# Nanobody substitutions against a bacterial UPF0213 protein

The target is the bacterial UPF0213 protein in the ldhD 5' region.

Target sequence: MEAPSENGFYFYVLWCADQTLYTGYTVNLKQRVARHNSGQGAKYTRVPKRRPVQLLYYESFENQHDAMSAEYFFKKQSRKEKLKYLKNNGVIVTTFSH

Starting nanobody, numbered sequentially: QVQLVESGGGLVQAGGSLRLSCAASGYKESISAMGWFRQAPGKEREGVAAMISSDSSKLYADSVKGRFTISRDKGKNTVYLQMDSLKPEDTATYYCAAKTYKRGGGGTIQWGQGTQVTVSS

The two are predicted to dock like this:
Amino acid sequence: MEAPSENGFYFYVLWCADQTLYTGYTVNLKQRVARHNSGQGAKYTRVPKRRPVQLLYYESFENQHDAMSAEYFFKKQSRKEKLKYLKNNGVIVTTFSH
Amino acid sequence: QVQLVESGGGLVQAGGSLRLSCAASGYKESISAMGWFRQAPGKEREGVAAMISSDSSKLYADSVKGRFTISRDKGKNTVYLQMDSLKPEDTATYYCAAKTYKRGGGGTIQWGQGTQVTVSS
């Protein structure tokens, strides 16, 4: 999924190279994804096996508070529930065996 | 659309209890989660507790674990927050929130009007 270049209030979900999910909030999603991929993002994505990341999903909001609240709701879910939420929004990930 | 109505706030002495309720009405799509946020004067609104609709799992902020319990009634999208062992630091406006699945290009969270909880020392 291509990240919007305009500033806004974004809750977002990344697909990491180790097939894990990362959830975040940002005002500039394109820049934030680039920072994750450069290893200058969150502690979680600084681990090399988790990069490159792909933008899997995002939602835009009218303000920071709503975006961060959506992040709170989503990131506290189990992996199974996160994947179900994404599927209900038309996003399906394919896992590969090692 | 979802409309949320909170009730149960008030003034209570430290060590006391309150029970907040939030009734959802008018919603048509799946609510993915319901929960409680709070905002004290001069502070950012913070998540307190949430219940995930699909598996009924419960989430709590560290500051309230063991003191607050979220629950829901069957068949009536109503969530409750039982607040025990209240502290002055719990004083805030408490907001019910419902996260719904994304519609169109934007995300949605519905908020209640808020109910005041004041804990006196």

All structures and outcomes here are computed predictions, not laboratory measurements.

## Round 1: Met34→Gln + Tyr101→Asp + Gly107→Gln

Q: In CDR1, Met34 grazes target Phe73. In CDR3, Tyr101 contacts target Tyr85 and Asn88, and Gly107 hydrogen-bonds to target Ser60, backbone to backbone. Which ranks higher, variant or starting design?

A: The starting design is predicted to bind more strongly, and stays. The variant has no reliable pose; glutamine may crowd the backbone pairing.

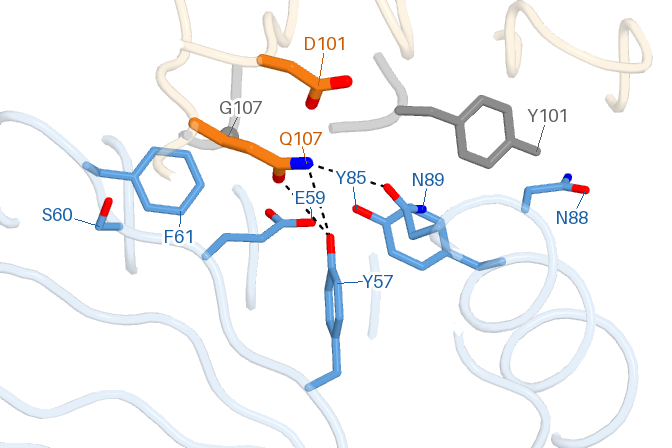
Gly107→Gln and Tyr101→Asp near target Ser60, Tyr85 and Asn88, with old side chains gray, new ones orange and target residues blue. In every panel, a dashed line is a polar contact in that particular model; the discussion ignores those that don't recur across predictions.

## Round 2: Ser54→Arg + Thr108→Ala + Ile109→Leu

Q: Ser54 in CDR2 hydrogen-bonds to target Glu81. In CDR3, Thr108 skims target Glu59 and Phe61, while Ile109 rests on target Asp66, Ser69 and Ala70. How does the variant compare?

A: Predicted binding is weaker, so it is dropped. No dependable pose emerges to show why.

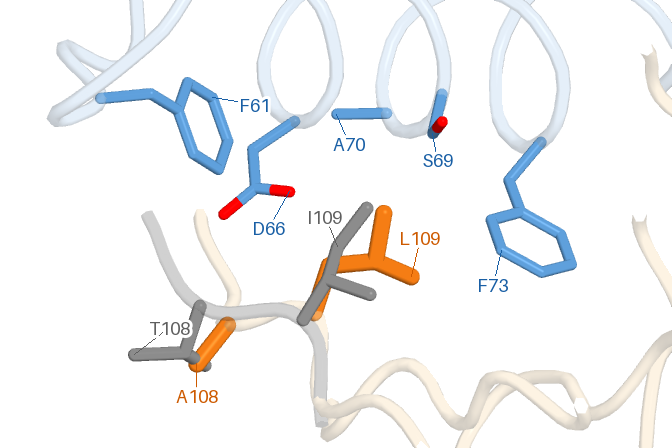
Ile109→Leu and Thr108→Ala overlaid on the earlier pose, near target Phe61, Asp66 and Ala70.

## Round 3: Lys28→Thr + Tyr101→Lys + Lys102→Leu

Q: Lys28 in CDR1 has no lasting contact. Tyr101 meets target Tyr85 and Asn88; Lys102 engages target Tyr57, Tyr58, Glu59 and Asn89. Would I regret ordering this?

A: Not really; predicted binding is about unchanged, and the working design stays. Thr28 and Leu102 hold no steady contacts, and Lys101 only brushes target Asn88 and Asn89. New packing, including Ile109 on target Phe61, may compensate.

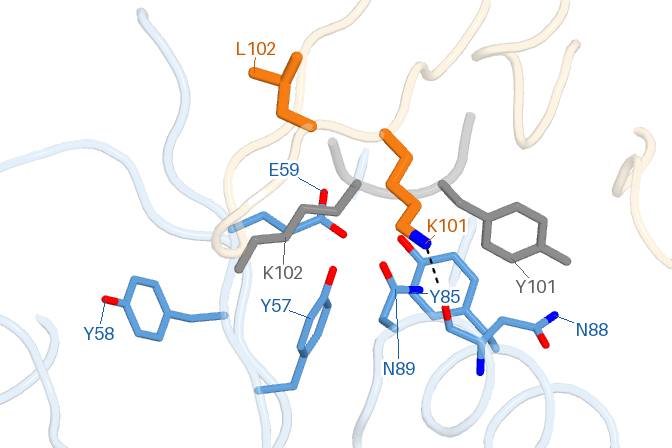
Tyr101→Lys and Lys102→Leu near target Tyr57, Glu59 and Asn88.

## Round 4: Lys99→Phe + Lys102→Leu + Gly106→Glu

Q: In CDR3, Lys99 salt-bridges target Glu59 and contacts target Ala70, Phe73 and Tyr85. Lys102 also meets that glutamate, and Gly106 grazes target Ser60. Weaker or stronger?

A: Weaker in the prediction, with no settled pose, so it is discarded. Removing both lysines and adding an acid near target Glu59 may be electrostatically unfavorable.

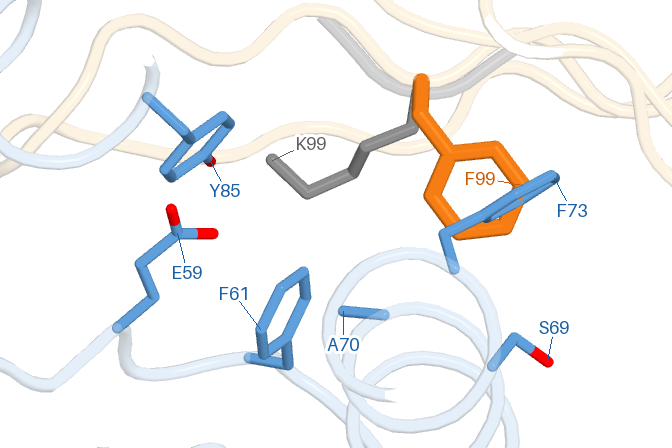
Lys99→Phe overlaid on the earlier pose, near target Glu59, Ala70 and Phe73.

## Round 5: Ala33→Lys + Ser54→Thr + Gly107→Pro

Q: Ala33 in CDR1 touches target Phe73, Ser54 bonds to target Glu81, and Gly107 pairs with target Ser60. Which binds more strongly, variant or working design?

A: The working design is predicted to, and remains. The variant cannot be placed reliably. Proline lacks a backbone NH, and lysine may suit the aromatic neighbor poorly.

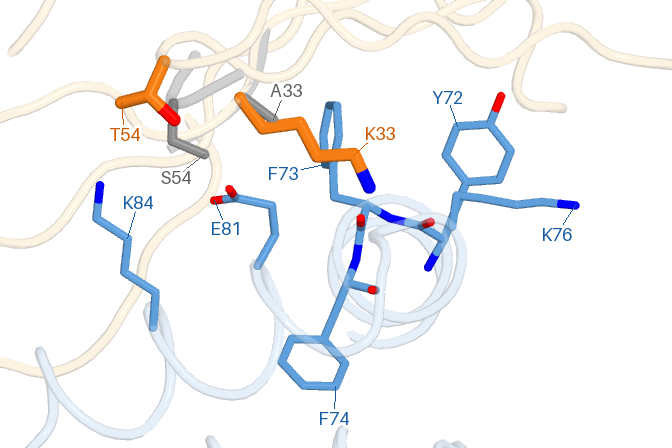
Ser54→Thr and Ala33→Lys overlaid on the earlier pose, near target Phe73 and Glu81.

## Round 6: Ser54→Asn + Gly107→Arg + Thr108→Gln

Q: Ser54 bonds to target Glu81, Gly107 pairs with target Ser60, and Thr108 skims target Glu59 and Phe61. How does this variant bind?

A: More weakly, by prediction, and it is set aside without a credible pose. Position 107 may lack room for a side chain, though it never changes alone.

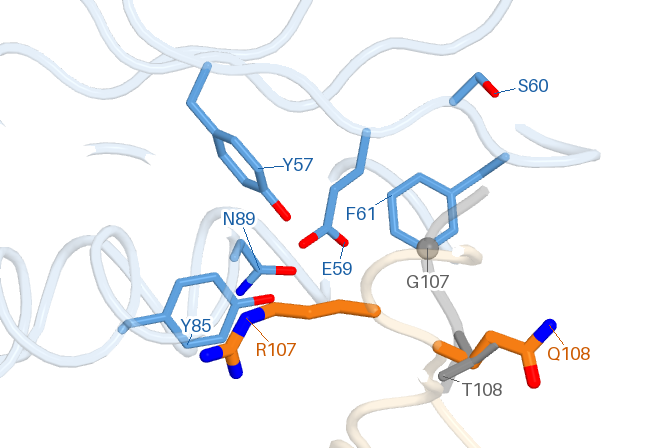
Gly107→Arg and Thr108→Gln overlaid on the earlier pose, near target Glu59, Ser60 and Phe61.

## Round 7: Gly106→Arg + Thr108→Ser + Ile109→Val

Q: Gly106 brushes target Ser60, Thr108 brushes target Glu59 and Phe61, and Ile109 lies against target Asp66, Ser69 and Ala70. Is this an order I'd regret?

A: No, predicted binding improves greatly, making this the working design. Arg106 grazes target Ser60 and Glu62, Ser108 grazes target Phe61, and Val109 loses target Ala70. Lys99 now reaches target Phe61. Smaller side chains may seat the loop better, but no substitution can be singled out.

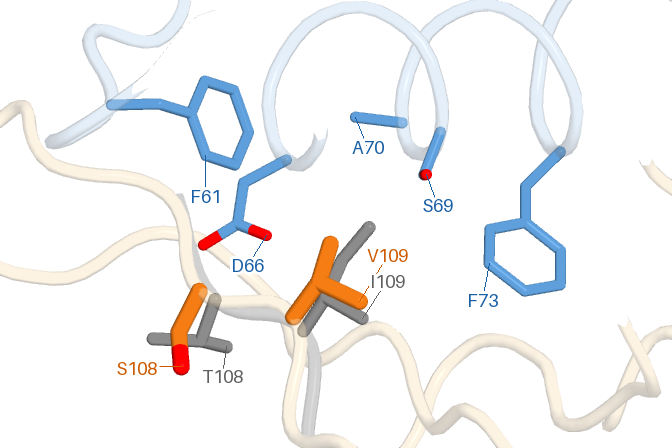
Ile109→Val and Thr108→Ser near target Phe61, Asp66 and Ser69.

## Round 8: Ser32→Thr + Lys99→Arg + Val109→Ile

Q: Ser32 in CDR1 touches target Tyr85, Lys99 salt-bridges target Glu59 amid aromatic rings, and Val109 meets target Asp66 and Ser69. Stronger or weaker?

A: Much weaker, as modelled, and not kept. No trustworthy pose appears. Each side chain grows, so crowding is plausible.

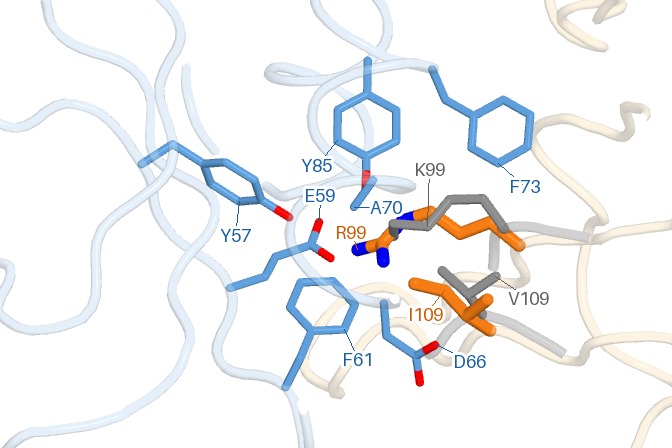
Lys99→Arg and Val109→Ile overlaid on the earlier pose, near target Glu59, Asp66 and Phe73.

## Round 9: Tyr101→Lys

Q: Tyr101 lies against target Tyr85 and hydrogen-bonds to target Asn88. How does lysine rank against it?

A: The working design has stronger predicted binding and stays. Lys101 finds no steady partner, and Ser32 loses target Tyr85. In this setting, lysine apparently cannot replace the ring's packing.

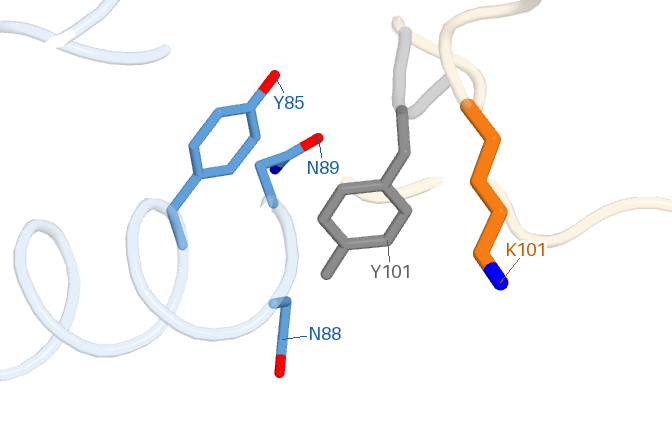
Tyr101→Lys near target Tyr85, Asn88 and Asn89.

## Round 10: Ser32→Trp + Lys99→Phe + Tyr101→Lys

Q: Ser32, Lys99 and Tyr101 all contact target Tyr85, and Lys99 also salt-bridges target Glu59. How does the variant compare?

A: It is predicted to bind more tightly and becomes the working design. The pose shifts: Trp32 packs against target Phe74 and Tyr85, and Phe99 against target Ser69, Ala70 and Phe73. Lys101 meets target Glu59 and hydrogen-bonds to target Asn89. The substitutions may cooperate, with rings covering the aromatic patch while Lys101 replaces Lys99 beside the acid.

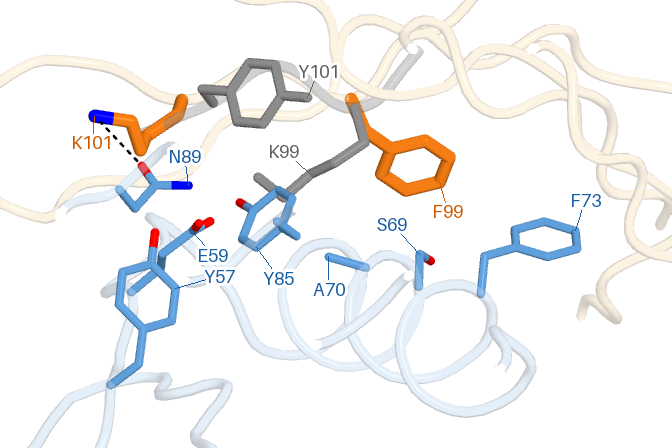
Lys99→Phe and Tyr101→Lys near target Glu59, Phe73 and Asn89.

## Round 11: Gly105→Tyr

Q: Gly105 in CDR3 hydrogen-bonds to the backbone of target Ser60. Would I regret ordering this variant?

A: No, predicted binding improves, and Tyr105 is carried forward. It keeps that pairing, bonds further to target Ser60 through its backbone, and covers target Met1, Tyr57 and Tyr58. The ring probably buries surface that glycine leaves open.

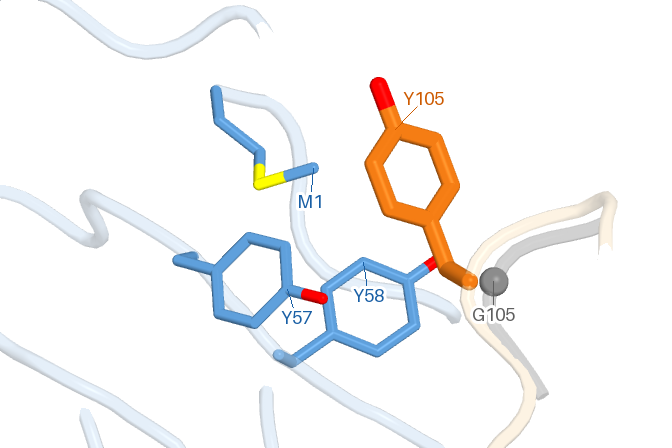
Gly105→Tyr near target Met1, Tyr57 and Tyr58.

## Round 12: Trp32→Thr + Phe99→Pro + Tyr105→Trp

Q: Trp32 covers target Phe74 and Tyr85, Phe99 meets target Phe73, and Tyr105 lies on target Tyr57 and Tyr58. Weaker or stronger?

A: Far weaker in the prediction, so it is dropped. The pose is unresolved; losing the rings at 32 and 99 may strip away central packing.

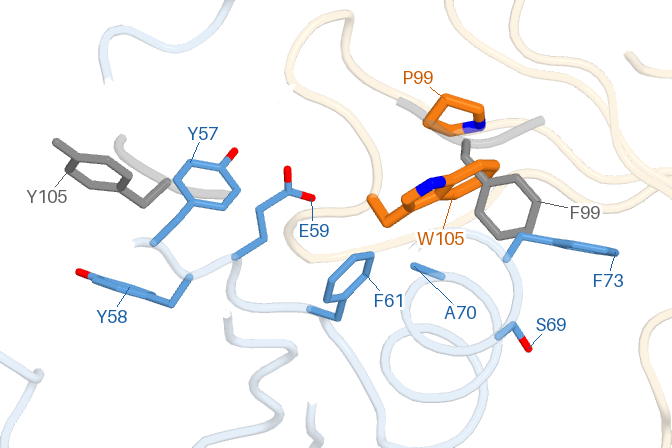
Tyr105→Trp and Phe99→Pro overlaid on the earlier pose, near target Tyr57, Tyr58 and Phe73.

## Round 13: Trp32→Tyr + Arg106→Glu + Ser108→Ala

Q: Trp32 contacts target Phe74 and Tyr85, Arg106 skims target Glu59 and Ser60, and Ser108 skims target Phe61. Which design ranks higher?

A: The working design, whose predicted binding is much stronger; it stays. Tyr32 hydrogen-bonds to target Glu59 but misses target Phe74, while Glu106 and Ala108 make only glancing contact. Lost packing may outweigh a new salt bridge from Asp55 to target Lys84.

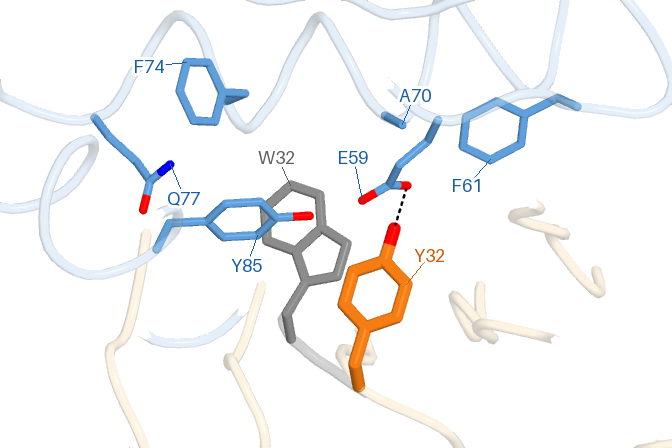
Trp32→Tyr near target Glu59, Phe74 and Tyr85.

## Round 14: Phe99→Leu + Tyr105→Leu + Arg106→Asn

Q: Phe99 touches target Ser69, Ala70 and Phe73; Tyr105 covers target Met1, Tyr57 and Tyr58; Arg106 grazes target Glu59 and Ser60. How does the variant bind?

A: Far more weakly, as computed, and it is discarded. Leu99 loses target Ser69. Leu105 keeps its packing partners but loses the extra bond to target Ser60, which Asn106 just brushes. Leucines may cover these surfaces less well than flat rings.

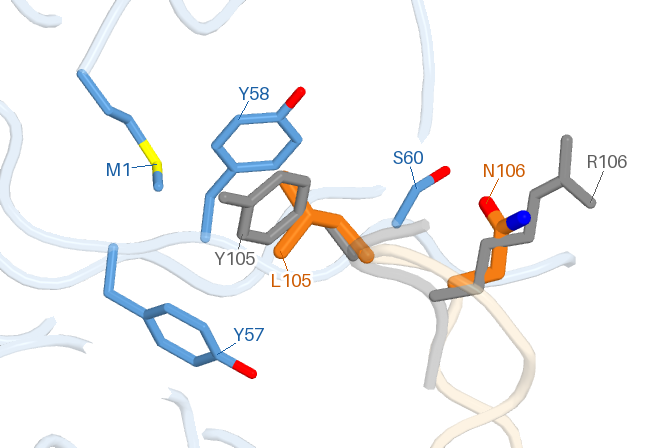
Tyr105→Leu and Arg106→Asn near target Tyr57, Tyr58 and Ser60.

## Round 15: Arg106→Tyr

Q: Arg106 lightly touches target Glu59 and Ser60. Would ordering this be a regret?

A: Not really; predicted binding is about the same, and Arg106 stays. Tyr106 packs against target Ser60, while Tyr105 loses its extra bond there. Positive charge at 106 seems dispensable.

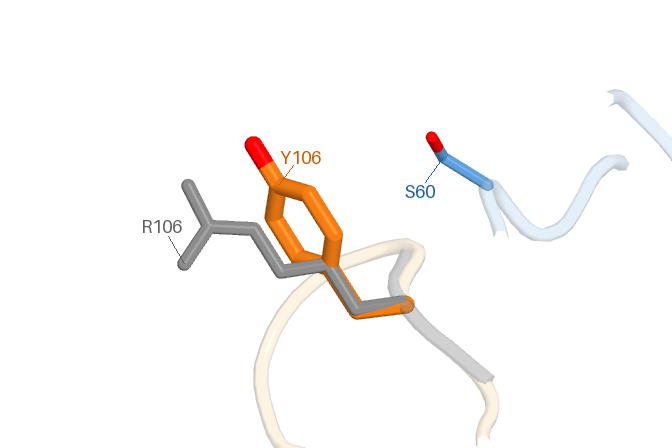
Arg106→Tyr beside target Ser60.

## Round 16: Ile52→Pro + Tyr105→Glu + Gly107→Val

Q: Ile52 in CDR2 touches target Gln77. Tyr105 and Gly107 both pair with the backbone of target Ser60. Stronger or weaker?

A: Much weaker by prediction, with no convincing pose, so it is not kept. Glutamate removes ring packing, valine may obstruct the pairing, and proline may distort CDR2.

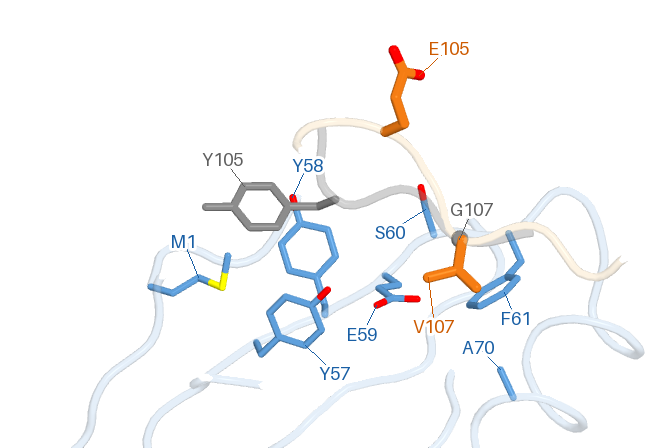
Tyr105→Glu and Gly107→Val overlaid on the earlier pose, near target Tyr57, Tyr58 and Ser60.

## Round 17: Trp32→Tyr + Lys102→Leu + Tyr105→Gly

Q: Trp32 meets target Phe74 and Tyr85, Lys102 now lacks a steady partner, and Tyr105 covers target Met1, Tyr57 and Tyr58. Which design binds more strongly?

A: The working design, by a wide predicted margin, so it remains. Tyr32 retains only target Tyr85, Leu102 stays unengaged, and Gly105 keeps just the backbone pairing. Reduced aromatic packing is the likely cost.

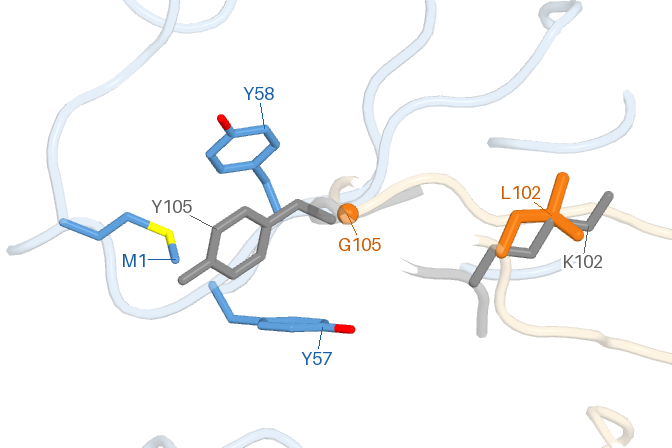
Tyr105→Gly and Lys102→Leu near target Met1, Tyr57 and Tyr58.

## Round 18: Trp32→Tyr

Q: Trp32 spans target Phe74 and Tyr85. How does the tyrosine variant compare?

A: Predicted binding is far weaker, and Trp32 stays. Tyr32 keeps target Tyr85 and hydrogen-bonds to target Glu59, but loses target Phe74. Tryptophan's larger ring system seems necessary to span both aromatics, and this substitution could account for much of the loss in rounds 13 and 17.

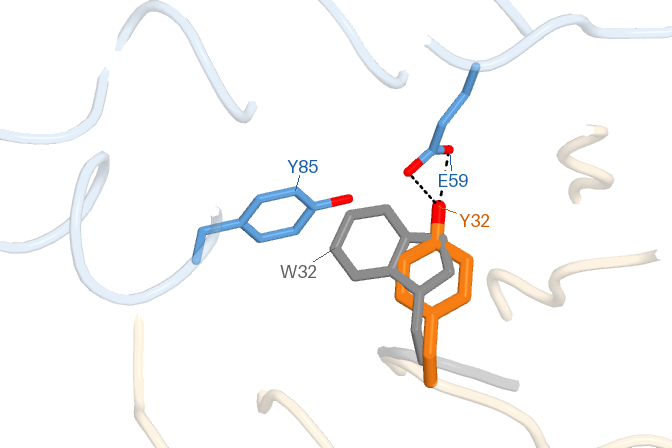
Trp32→Tyr near target Glu59 and Tyr85, with the old binder overlaid on the new pose.

## What the predictions favor

The best design comes from round 11, with a confidently modelled interface and far stronger predicted binding than the start. It carries Ser32→Trp + Lys99→Phe + Tyr101→Lys + Gly105→Tyr + Gly106→Arg + Thr108→Ser + Ile109→Val.

Final sequence: QVQLVESGGGLVQAGGSLRLSCAASGYKESIWAMGWFRQAPGKEREGVAAMISSDSSKLYADSVKGRFTISRDKGKNTVYLQMDSLKPEDTATYYCAAFTKKRGYRGSVQWGQGTQVTVSS

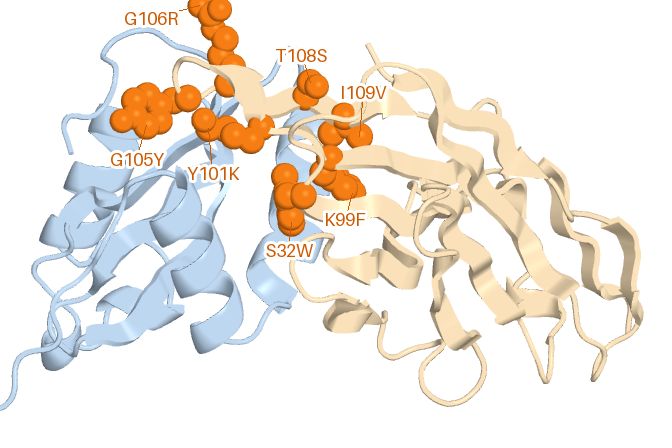
The final complex, target pale blue and binder pale orange, with side chains that differ from the start as orange spheres.

The predictions favor aromatic cover for the target's aromatic surfaces. Single substitutions support Trp32 over target Phe74 and Tyr85, and Tyr105 over target Met1, Tyr57 and Tyr58. Phe99 joins the binder's framework Phe37, Ala50 and Leu59 around target Phe73, although its benefit is never isolated.

CDR3 pairs with target Ser60 through the backbones of Tyr105 and Gly107. Small Ser108 and Val109 follow, and framework Trp111 hydrogen-bonds to target Asp66. Lys101 beside target Glu59 appears useful only alongside Trp32 and Phe99, while position 106 accepts arginine or tyrosine.

The predictions argue against shrinking Trp32 or removing the ring at 105. Replacing Gly107 or Ser54 also warrants caution: every such variant loses predicted binding, though always with other substitutions present.